# Mutating a nanobody against a DUF3494 domain-containing protein

Target, a DUF3494 domain-containing protein: MSSLTSPITLLNAVVATGASTAVQVDSGQPAFLQVSGITSATVALQGSLDGTNWSTLGTALTANGIITVQNAPTYLRANCTVYVTGTITAKVMY

Starting nanobody (numbered sequentially, like the target): QVQLQESGGGLVQAGGSLRLSCKASGITFSSYFMTWYRQAPGKERELVALIDSSGLSKTVDSVKGRFTISRDNVQNTVYLEMNNLKPEDTAVYYCNAEGYQSGDDYWGQGTQVTVSS

Structure prediction before any mutation:
Amino acid sequence: MSSLTSPITLLNAVVATGASTAVQVDSGQPAFLQVSGITSATVALQGSLDGTNWSTLGTALTANGIITVQNAPTYLRANCTVYVTGTITAKVMY
Amino acid sequence: QVQLQESGGGLVQAGGSLRLSCKASGITFSSYFMTWYRQAPGKERELVALIDSSGLSKTVDSVKGRFTISRDNVQNTVYLEMNNLKPEDTAVYYCNAEGYQSGDDYWGQGTQVTVSS
């Protein structure tokens, strides 16, 4: 089913490095990550085929913005890979 | 100066159709992520549809199959085609432009959509 869902919050006002829980999506469909609250941090959208091995999709954000993926893999997560300051929220729409 | 100007709202009977437009000026439109939001009285603003600079788009489940977002990067305009309108679609509809890594965040003034039963 390729239905659009309501945005899902993966990181909710976090103040540290760390990956979100993963969401399982329909592979091969577009996905979008919106990130807010970055002051000095790096946030990546990451994908996995097996839920264990993760790769960064697109260009990680160092300012508020959007990451888009044309062909999402089976699992997605948000990962704050560098944190200095901010209260980071990341929402995914798939 | 940046302007987002929504138009195309109005009063329509349930089951009817409207096409909203949002014309952008003062930005390099083709480089912006565009979103339609709506806000009904007493409710929080909610996302309806989004479209990236390349034309990849999604709509929320509540409007799936009824609403279509599109963009024209030559005319600097994003559209929301709304079909089979229902009274619960009644809201002010807002256009939003967001930069990918710039922190830019621009909003239009909104256009009222009213769906009567």
């Amino acid at each position: 089913m390729s239905s659009l869902t309501s945005p899902i919050t993966l990181l909710n006002a976090v103040v540290a490095t760390g990956a979100s829980t993963a969401v399982q999506v329909d592979s091969g469909q577009p996905a979008f990550l919106q990130v807010s609250g970055i002051t000095s941090a790096t946030v990546a959208l990451q994908g996995s085929l097996d839920g264990t091995n993760w790769s960064t999709l697109g260009t990680a954000l160092t300012a508020n913005g959007i990451i888009t993926v044309q062909n999402a893999p089976t699992y997605l997560r948000a990962n704050c890979t560098v944190y200095v300051t901010g209260t980071i929220t990341a929402k995914v729409m798939y | 100066q940046v302007q987002l100007q929504e138009s195309g709202g109005g009063l329509v009977q349930a089951g009817g159709s409207l096409r909203l437009s949002c014309k952008a000026s003062g930005i390099t439109f083709s480089s912006y992520f565009m979103t339609w939001y709506r806000q009904a009285p007493g409710k929080e603003r909610e996302l309806v549809a989004l479209i990236d600079s390349s034309g990849l788009s999604k709509t929320v489940d509540s409007v799936k199959g009824r609403f279509t977002i599109s963009r024209d990067n030559v005319q600097n305009t994003v559209y929301l085609e709304m079909n089979n309108l229902k009274p619960e679609d009644t809201a002010v509809y807002y256009c939003n432009a967001e930069g990918y890594q710039s922190g830019d965040d621009y909003w239009g003034q909104g256009t009222q959509v009213t769906v009567s039963s």

All structures and binding outcomes here are computational predictions, and none has been measured.

## 1. D52Y

The mutation D52Y was expected to reduce affinity relative to the template, the best design so far, which at this point was the starting nanobody. Asp52, in the binder's CDR2, had rested against Thr68 on a target strand. With tyrosine there, no reliable binding pose emerged. A large aromatic ring may not have fitted where a short, polar side chain had sat.

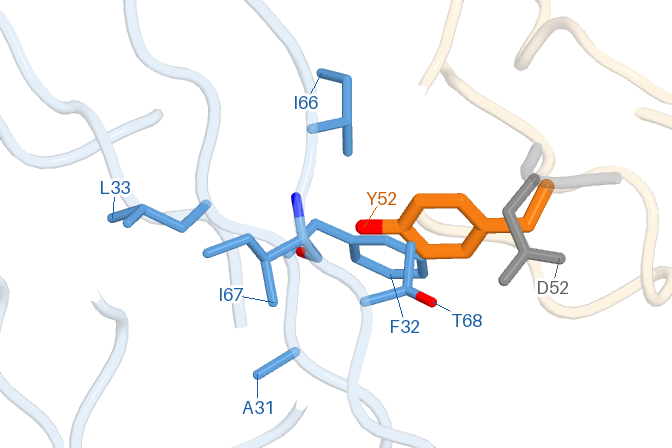
D52Y laid onto the template's pose near target Phe32, Ile66 and Thr68, with the old side chain gray, the new one orange and target residues blue. The close-ups each come from a single predicted structure, whose polar contacts are dashed; only those that persist from model to model count as bonds in the text.

## 2. F33R

The F33R mutant was predicted to bind more weakly than the template. In CDR1, Phe33 had covered a largely nonpolar patch formed by the target's strand residues Phe32, Ile66 and Thr68. The arginine mutant could not be placed with confidence. Burying a charge is costly without a partner to compensate for it, and this patch probably offered none.

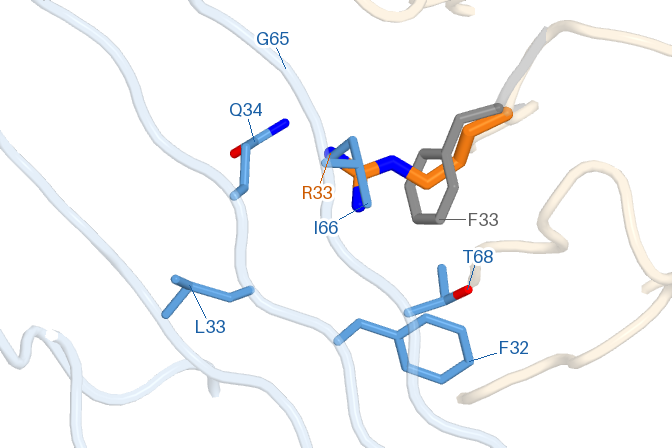
F33R overlaid on the template's pose, with target Phe32, Gln34, Ile66 and Thr68.

## 3. L56I and G103L

Together, L56I and G103L scored below the template. Leu56 of CDR2 had nestled against the target's Pro30, Phe32 and Gln70, while Gly103 of CDR3 had only grazed target Asn64. The mutant's pose was uncertain. Isoleucine branches closer to the backbone than leucine, which could have disturbed the packing, and replacing glycine could have restricted CDR3. The two effects could not be separated.

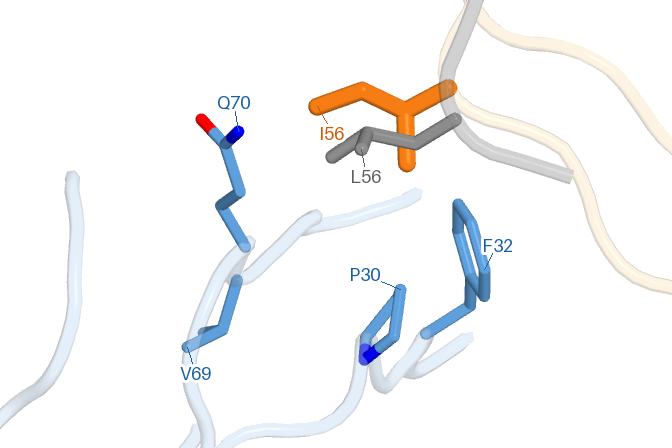
L56I beside target Pro30, Phe32, Val69 and Gln70.

## 4. T59S and E98M

Combining T59S with E98M was expected to enhance affinity. In CDR3, Glu98 had hydrogen-bonded to target Gln34 and lain against both Gln34 and Ile66. Met98 gave up the hydrogen bond but kept the packing and extended it to target Gly65. In CDR2, Ser59 brushed the target's Leu4 and Met93 just as threonine had.

An uncharged, flexible side chain may have suited these strands better than a carboxylate, which must shed water to bind. Neither mutation was tested alone, however, so the credit belonged to the pair. This mutant became the template.

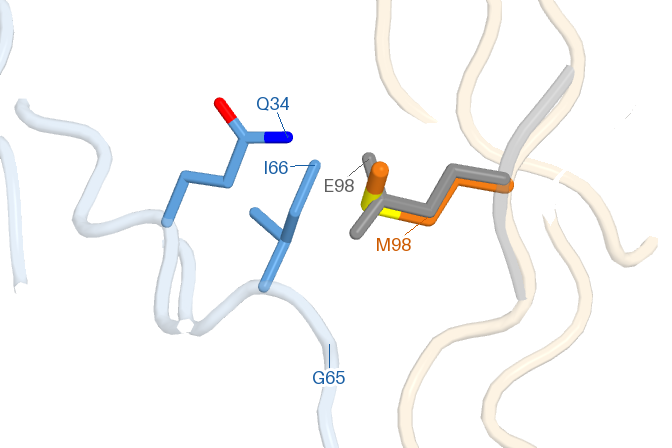
E98M with target Gln34, Gly65 and Ile66.

## 5. Y100F

Y100F was inferior to the new template by the score. Tyr100, in CDR3, had packed against target Ile66 and formed a backbone-to-backbone hydrogen bond with it. Phenylalanine lacks only the hydroxyl group and should in principle allow both interactions, yet the mutant had no dependable pose. The contacts did not explain this sensitivity.

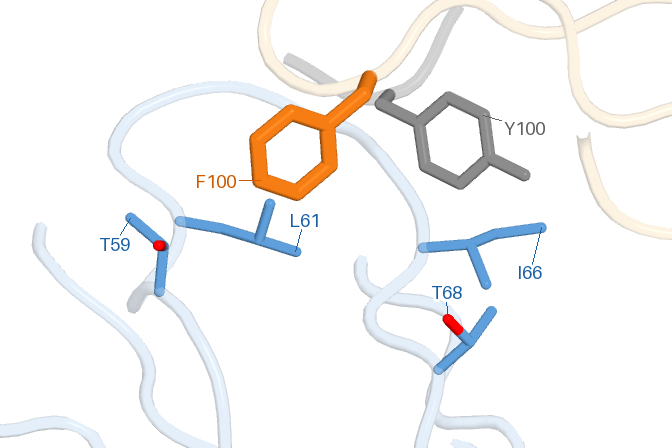
Y100F near target Thr59, Leu61, Ile66 and Thr68.

## 6. L50G and G99N

The mutant carrying L50G and G99N was predicted to bind far more weakly. Leu50 of CDR2 had leaned on the target's Phe32 and Met93, and Gly99 of CDR3 had skimmed target Asn64, Gly65 and Ile66. Modelling gave no convincing complex. Removing the side chain at 50 may have left a cavity, while adding one at 99 may have crowded the loop. Either could have caused the loss.

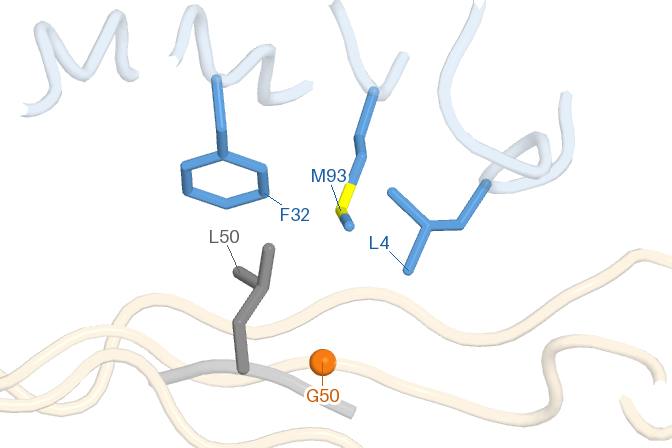
L50G with target Leu4, Phe32 and Met93.

## 7. L56F

On its own, L56F was expected to reduce affinity sharply. The template's Leu56 had fitted against target Pro30, Phe32 and Gln70, but the phenylalanine mutant found no well-defined pose. Both side chains are hydrophobic, so shape was the likelier problem: a broad, rigid ring has few ways to adapt to its neighbours.

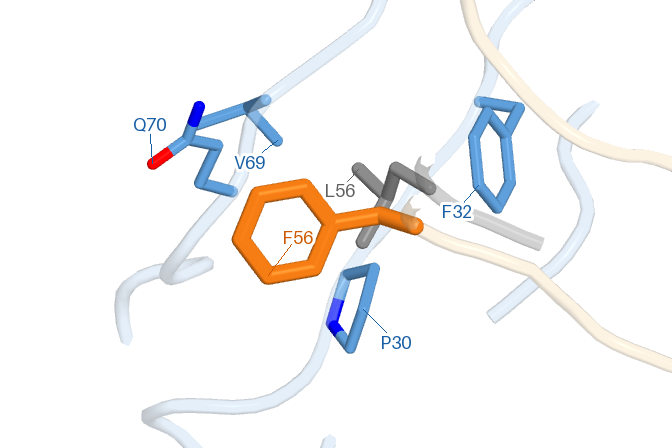
L56F next to target Pro30, Phe32, Val69 and Gln70.

## 8. L56F and Y100L

Pairing L56F with Y100L also scored far below the template. Neither the binder's CDR2 packing around target Phe32 nor its CDR3 contact with target Ile66 could be confirmed, because the pose was unreliable. Since L56F alone had already produced a large drop, this mutant revealed little about leucine at 100, except that it offered no rescue.

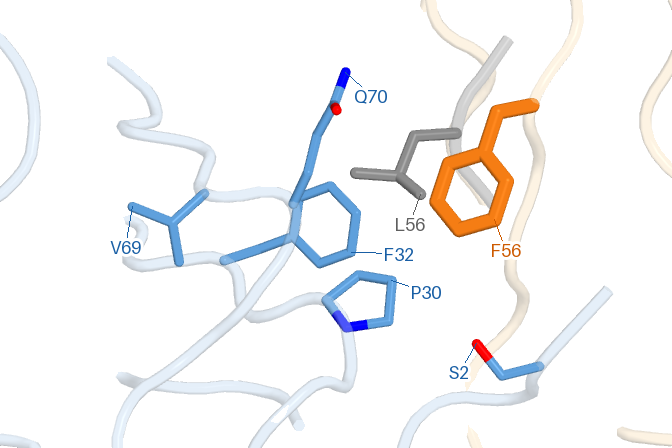
L56F in the double mutant, with target Pro30, Phe32, Val69 and Gln70.

## 9. L50N

With L50N, the nanobody was predicted to bind more tightly. Leu50 had touched both Phe32 and Met93 of the target, whereas Asn50 retained only Phe32. Nearby, the binder's Asp52 gained a hydrogen bond to target Thr68. The slightly smaller, polar side chain may have let CDR2 settle into a position that allowed this bond, a reminder that a mutation can act through its neighbours. L50N joined T59S and E98M in the template.

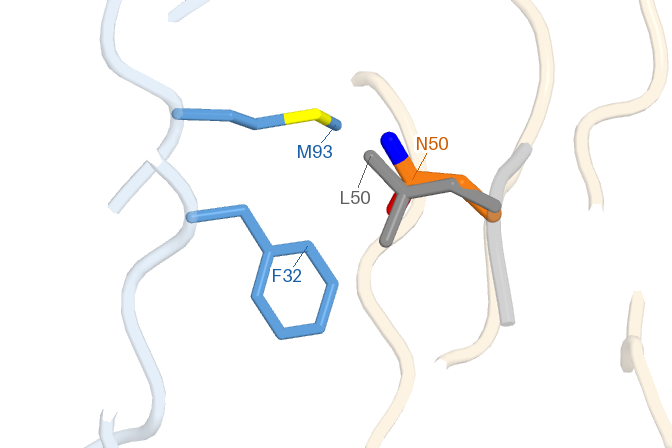
L50N beside target Phe32 and Met93.

## 10. S53N

S53N left predicted affinity essentially unchanged. Neither serine nor asparagine at this CDR2 position made a lasting contact with the target, which probably explained the tolerance. Farther away, the binder's Asp61 traded a hydrogen bond to target Ser3 for hydrogen bonds to Thr5, and the binder's Lys64 came to rest on Thr5 too. These shifts brought no net advantage, and the template kept Ser53.

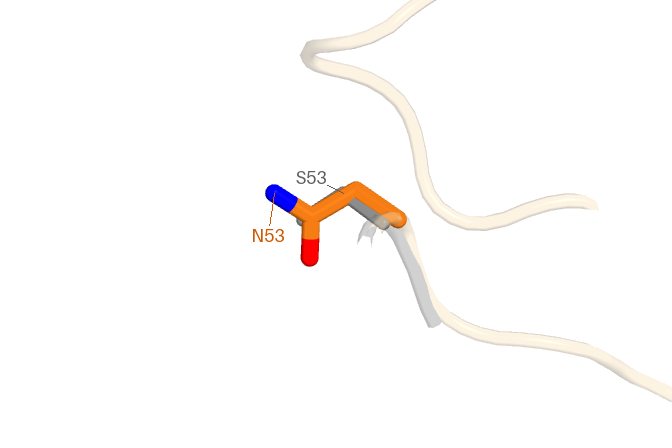
S53N, with no target residue close enough to be drawn.

## 11. N50G and G99I

The combination of N50G and G99I was expected to hurt binding severely. In the template, Asn50 had contacted target Phe32 and Gly99 had lain lightly along target residues 64 to 66. The mutant yielded no trustworthy pose. As in mutant 6, one side chain was removed at 50 and another added at 99, so it remained unclear whether a gap, crowding or both were responsible.

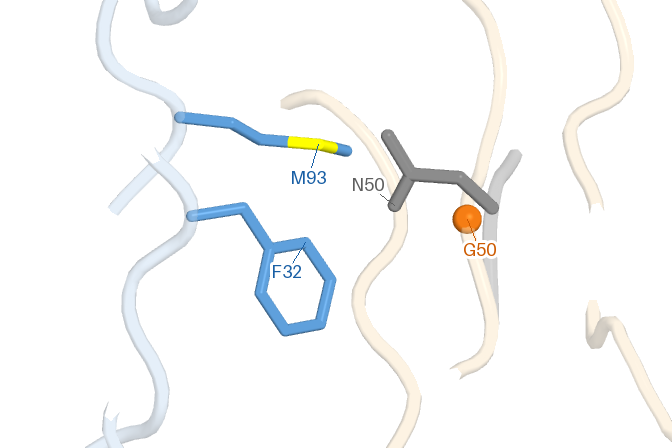
N50G with target Phe32 and Met93.

## 12. G99M and Y100V

Changing two adjacent CDR3 residues, with G99M and Y100V, gave a mutant far inferior by the score. Gly99 had run close to the target strand, and Tyr100 had joined it through the backbone hydrogen bond to Ile66. The mutant's placement was unresolved. Extra bulk at 99 might have pushed the backbones apart, and valine offers less packing surface than tyrosine, but neither effect was isolated.

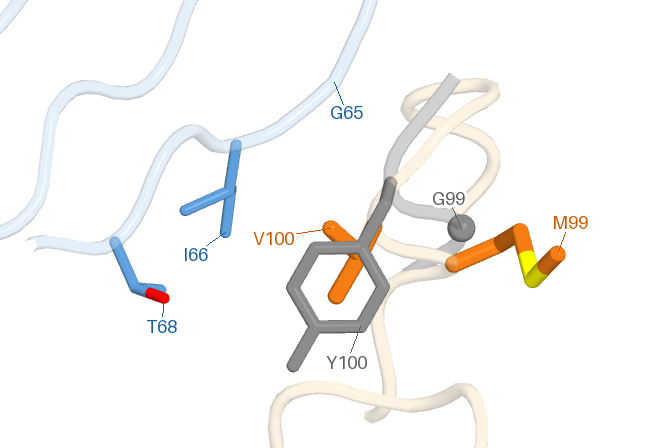
G99M and Y100V near target Gly65, Ile66 and Thr68.

## 13. Y100F

Tested again, now in the template containing Asn50, Y100F was predicted to bind much more weakly. Tyr100 had still packed on target Ile66 and bonded to its backbone, and phenylalanine again left the pose in doubt. A loss in both backgrounds suggested that the hydroxyl mattered, although no identified contact showed why.

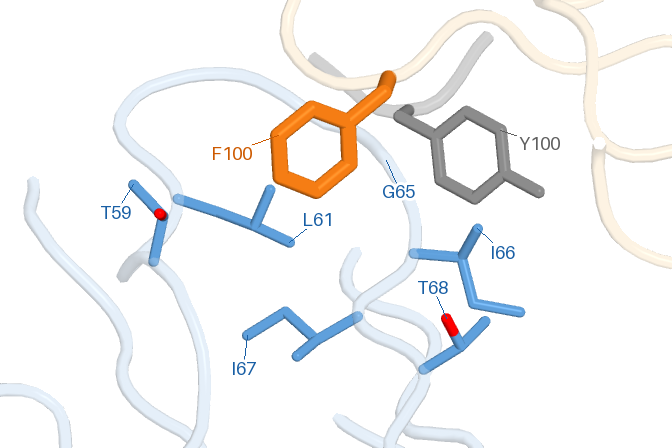
Y100F with target Thr59, Leu61, Gly65, Ile66 and Thr68.

## 14. S59W

S59W scored far below the template. Ser59 of CDR2 had made only glancing contact with target Met93, and the tryptophan mutant could not be positioned reliably. Threonine and serine had both been accommodated here, so the much larger indole ring probably exceeded the available room. A light contact need not mean that there is space to fill.

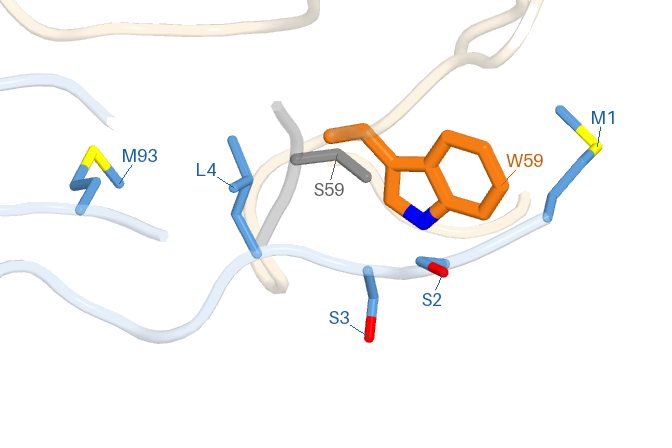
S59W near target Met1, Ser2, Ser3, Leu4 and Met93.

## 15. F33H and Y100S

A large reduction in affinity was expected from F33H together with Y100S. The binder's Phe33 and Tyr100 had both lain against target Ile66, with Phe33 also covering Phe32 and Thr68. No credible pose was obtained for the mutant. Histidine is smaller and more polar than phenylalanine, and serine has no ring at all, so the pair probably stripped away much of the nonpolar packing on this patch.

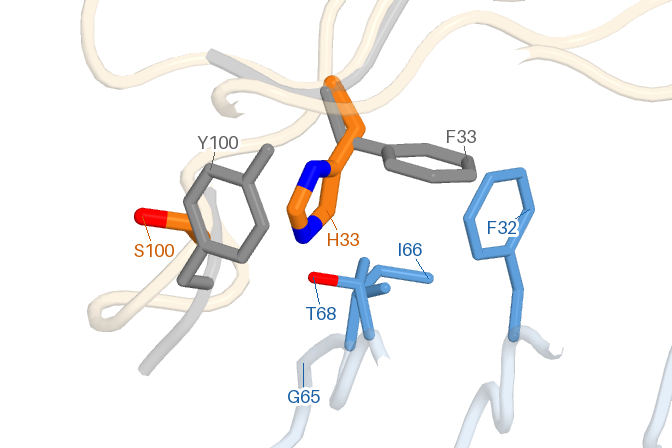
F33H and Y100S superimposed on the template's pose, with target Phe32, Gly65, Ile66 and Thr68.

## 16. F33Y and G103K

The F33Y and G103K mutant was predicted to bind far more weakly, and its pose was ambiguous. Phe33 had sat on target Phe32, Ile66 and Thr68, while in this template Gly103 formed a backbone-to-backbone hydrogen bond with Asn64 in a target loop. Tyrosine may have brought a hydroxyl into a snug, mostly nonpolar site, or lysine may have disfavoured a backbone shape that glycine adopts easily.

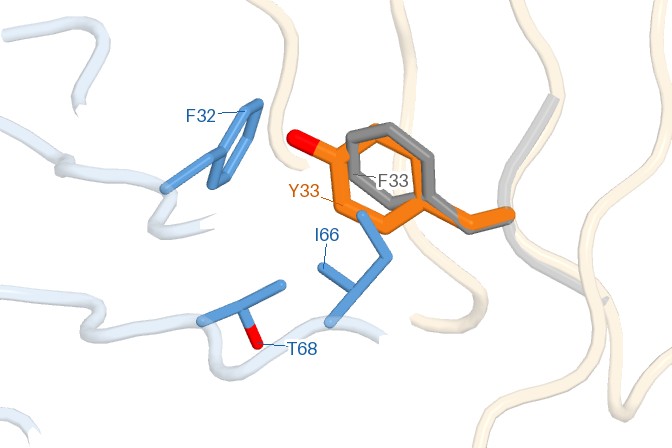
F33Y placed on the template's pose, beside target Phe32, Ile66 and Thr68.

## 17. S102L

By the score, S102L was greatly inferior to the template. Ser102 of CDR3 had only just reached target Asn64, and the leucine mutant lacked a clear pose. So faint a contact did not account for so large a loss. One possibility was that leucine disturbed the loop between Tyr100 and Gly103, both of which bonded to the target's backbone.

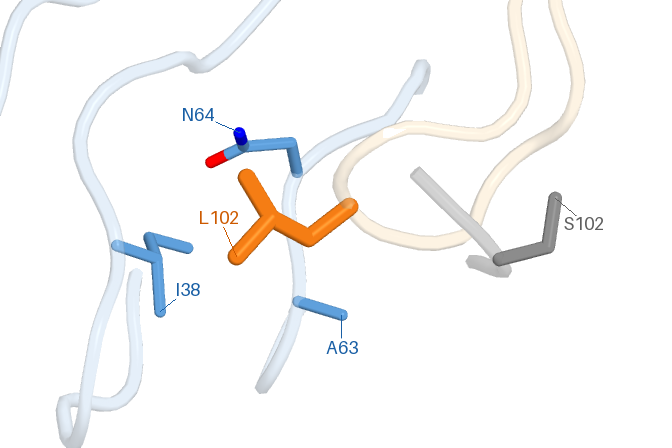
S102L overlaid on the template's pose, near target Ile38, Ala63 and Asn64.

## 18. L56M and K58L

Two CDR2 mutations, L56M and K58L, were together expected to enhance affinity. Met56 kept leucine's contacts with target Pro30, Phe32 and Gln70 and also reached Val69. Leu58 lost the hydrogen bond that lysine had made to the backbone of target Pro30, but still packed against Pro30, Phe32, Met93 and Tyr94. Elsewhere, the binder's Asp61 lost its hydrogen bond to target Ser3, and Asp52 stopped packing on target Thr68 while remaining hydrogen-bonded to it.

Unbranched, flexible methionine may have followed a surface that isoleucine and phenylalanine could not, and leucine may have covered its hydrophobic neighbours without the cost of burying a charge. Their separate contributions were unknown. Both mutations were kept.

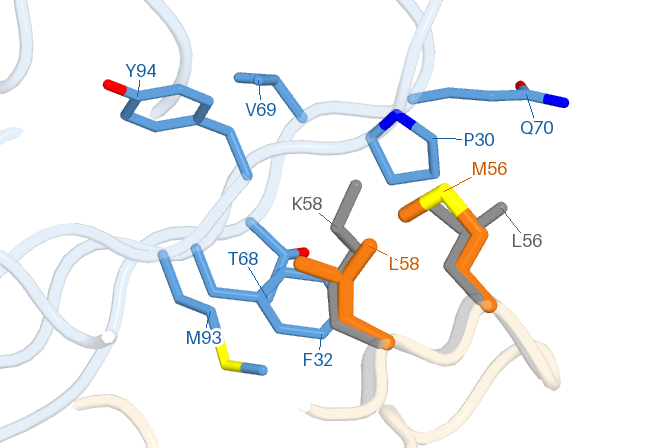
L56M and K58L with target Pro30, Phe32, Val69, Gln70, Met93 and Tyr94.

## What this target wants from a binder

Mutant 18, carrying L50N, L56M, K58L, T59S and E98M, was the best design overall. It scored far above the starting nanobody, with moderate confidence in its predicted interface.

Final sequence: QVQLQESGGGLVQAGGSLRLSCKASGITFSSYFMTWYRQAPGKERELVANIDSSGMSLSVDSVKGRFTISRDNVQNTVYLEMNNLKPEDTAVYYCNAMGYQSGDDYWGQGTQVTVSS

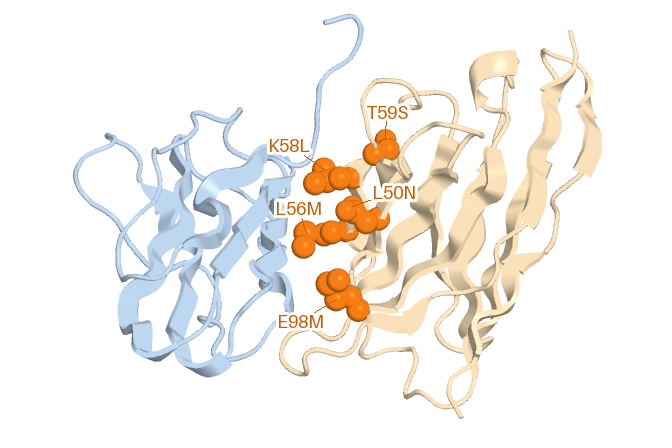
The final complex, with the target pale blue, the binder pale orange and side chains that differ from the start shown as orange spheres.

The predictions favoured close, mostly nonpolar coverage of the area around target Phe32, which the binder's Phe33, Asn50, Met56 and Leu58 all touched. Phenylalanine was preferred at 33, and flexible methionine at 56 paired well with aliphatic leucine at 58, while framework Leu47 rested on target Met93. Short polar side chains suited 50 and 52, with Asp52 hydrogen-bonding to target Thr68.

In CDR3, the models favoured tyrosine at 100, bonded to the backbone of target Ile66, and glycine at 103, bonded to that of Asn64. Met98, introduced alongside Ser59, ended up against target Gln34, and Gln101 lay on target Leu61.

The predictions argued against a charge at 33, large rings at 52, 56 and 59, leucine at 102, and even the removal of the Tyr100 hydroxyl. They also favoured keeping glycine at 99 and 103 and a side chain at 50, though that evidence came only from double mutants.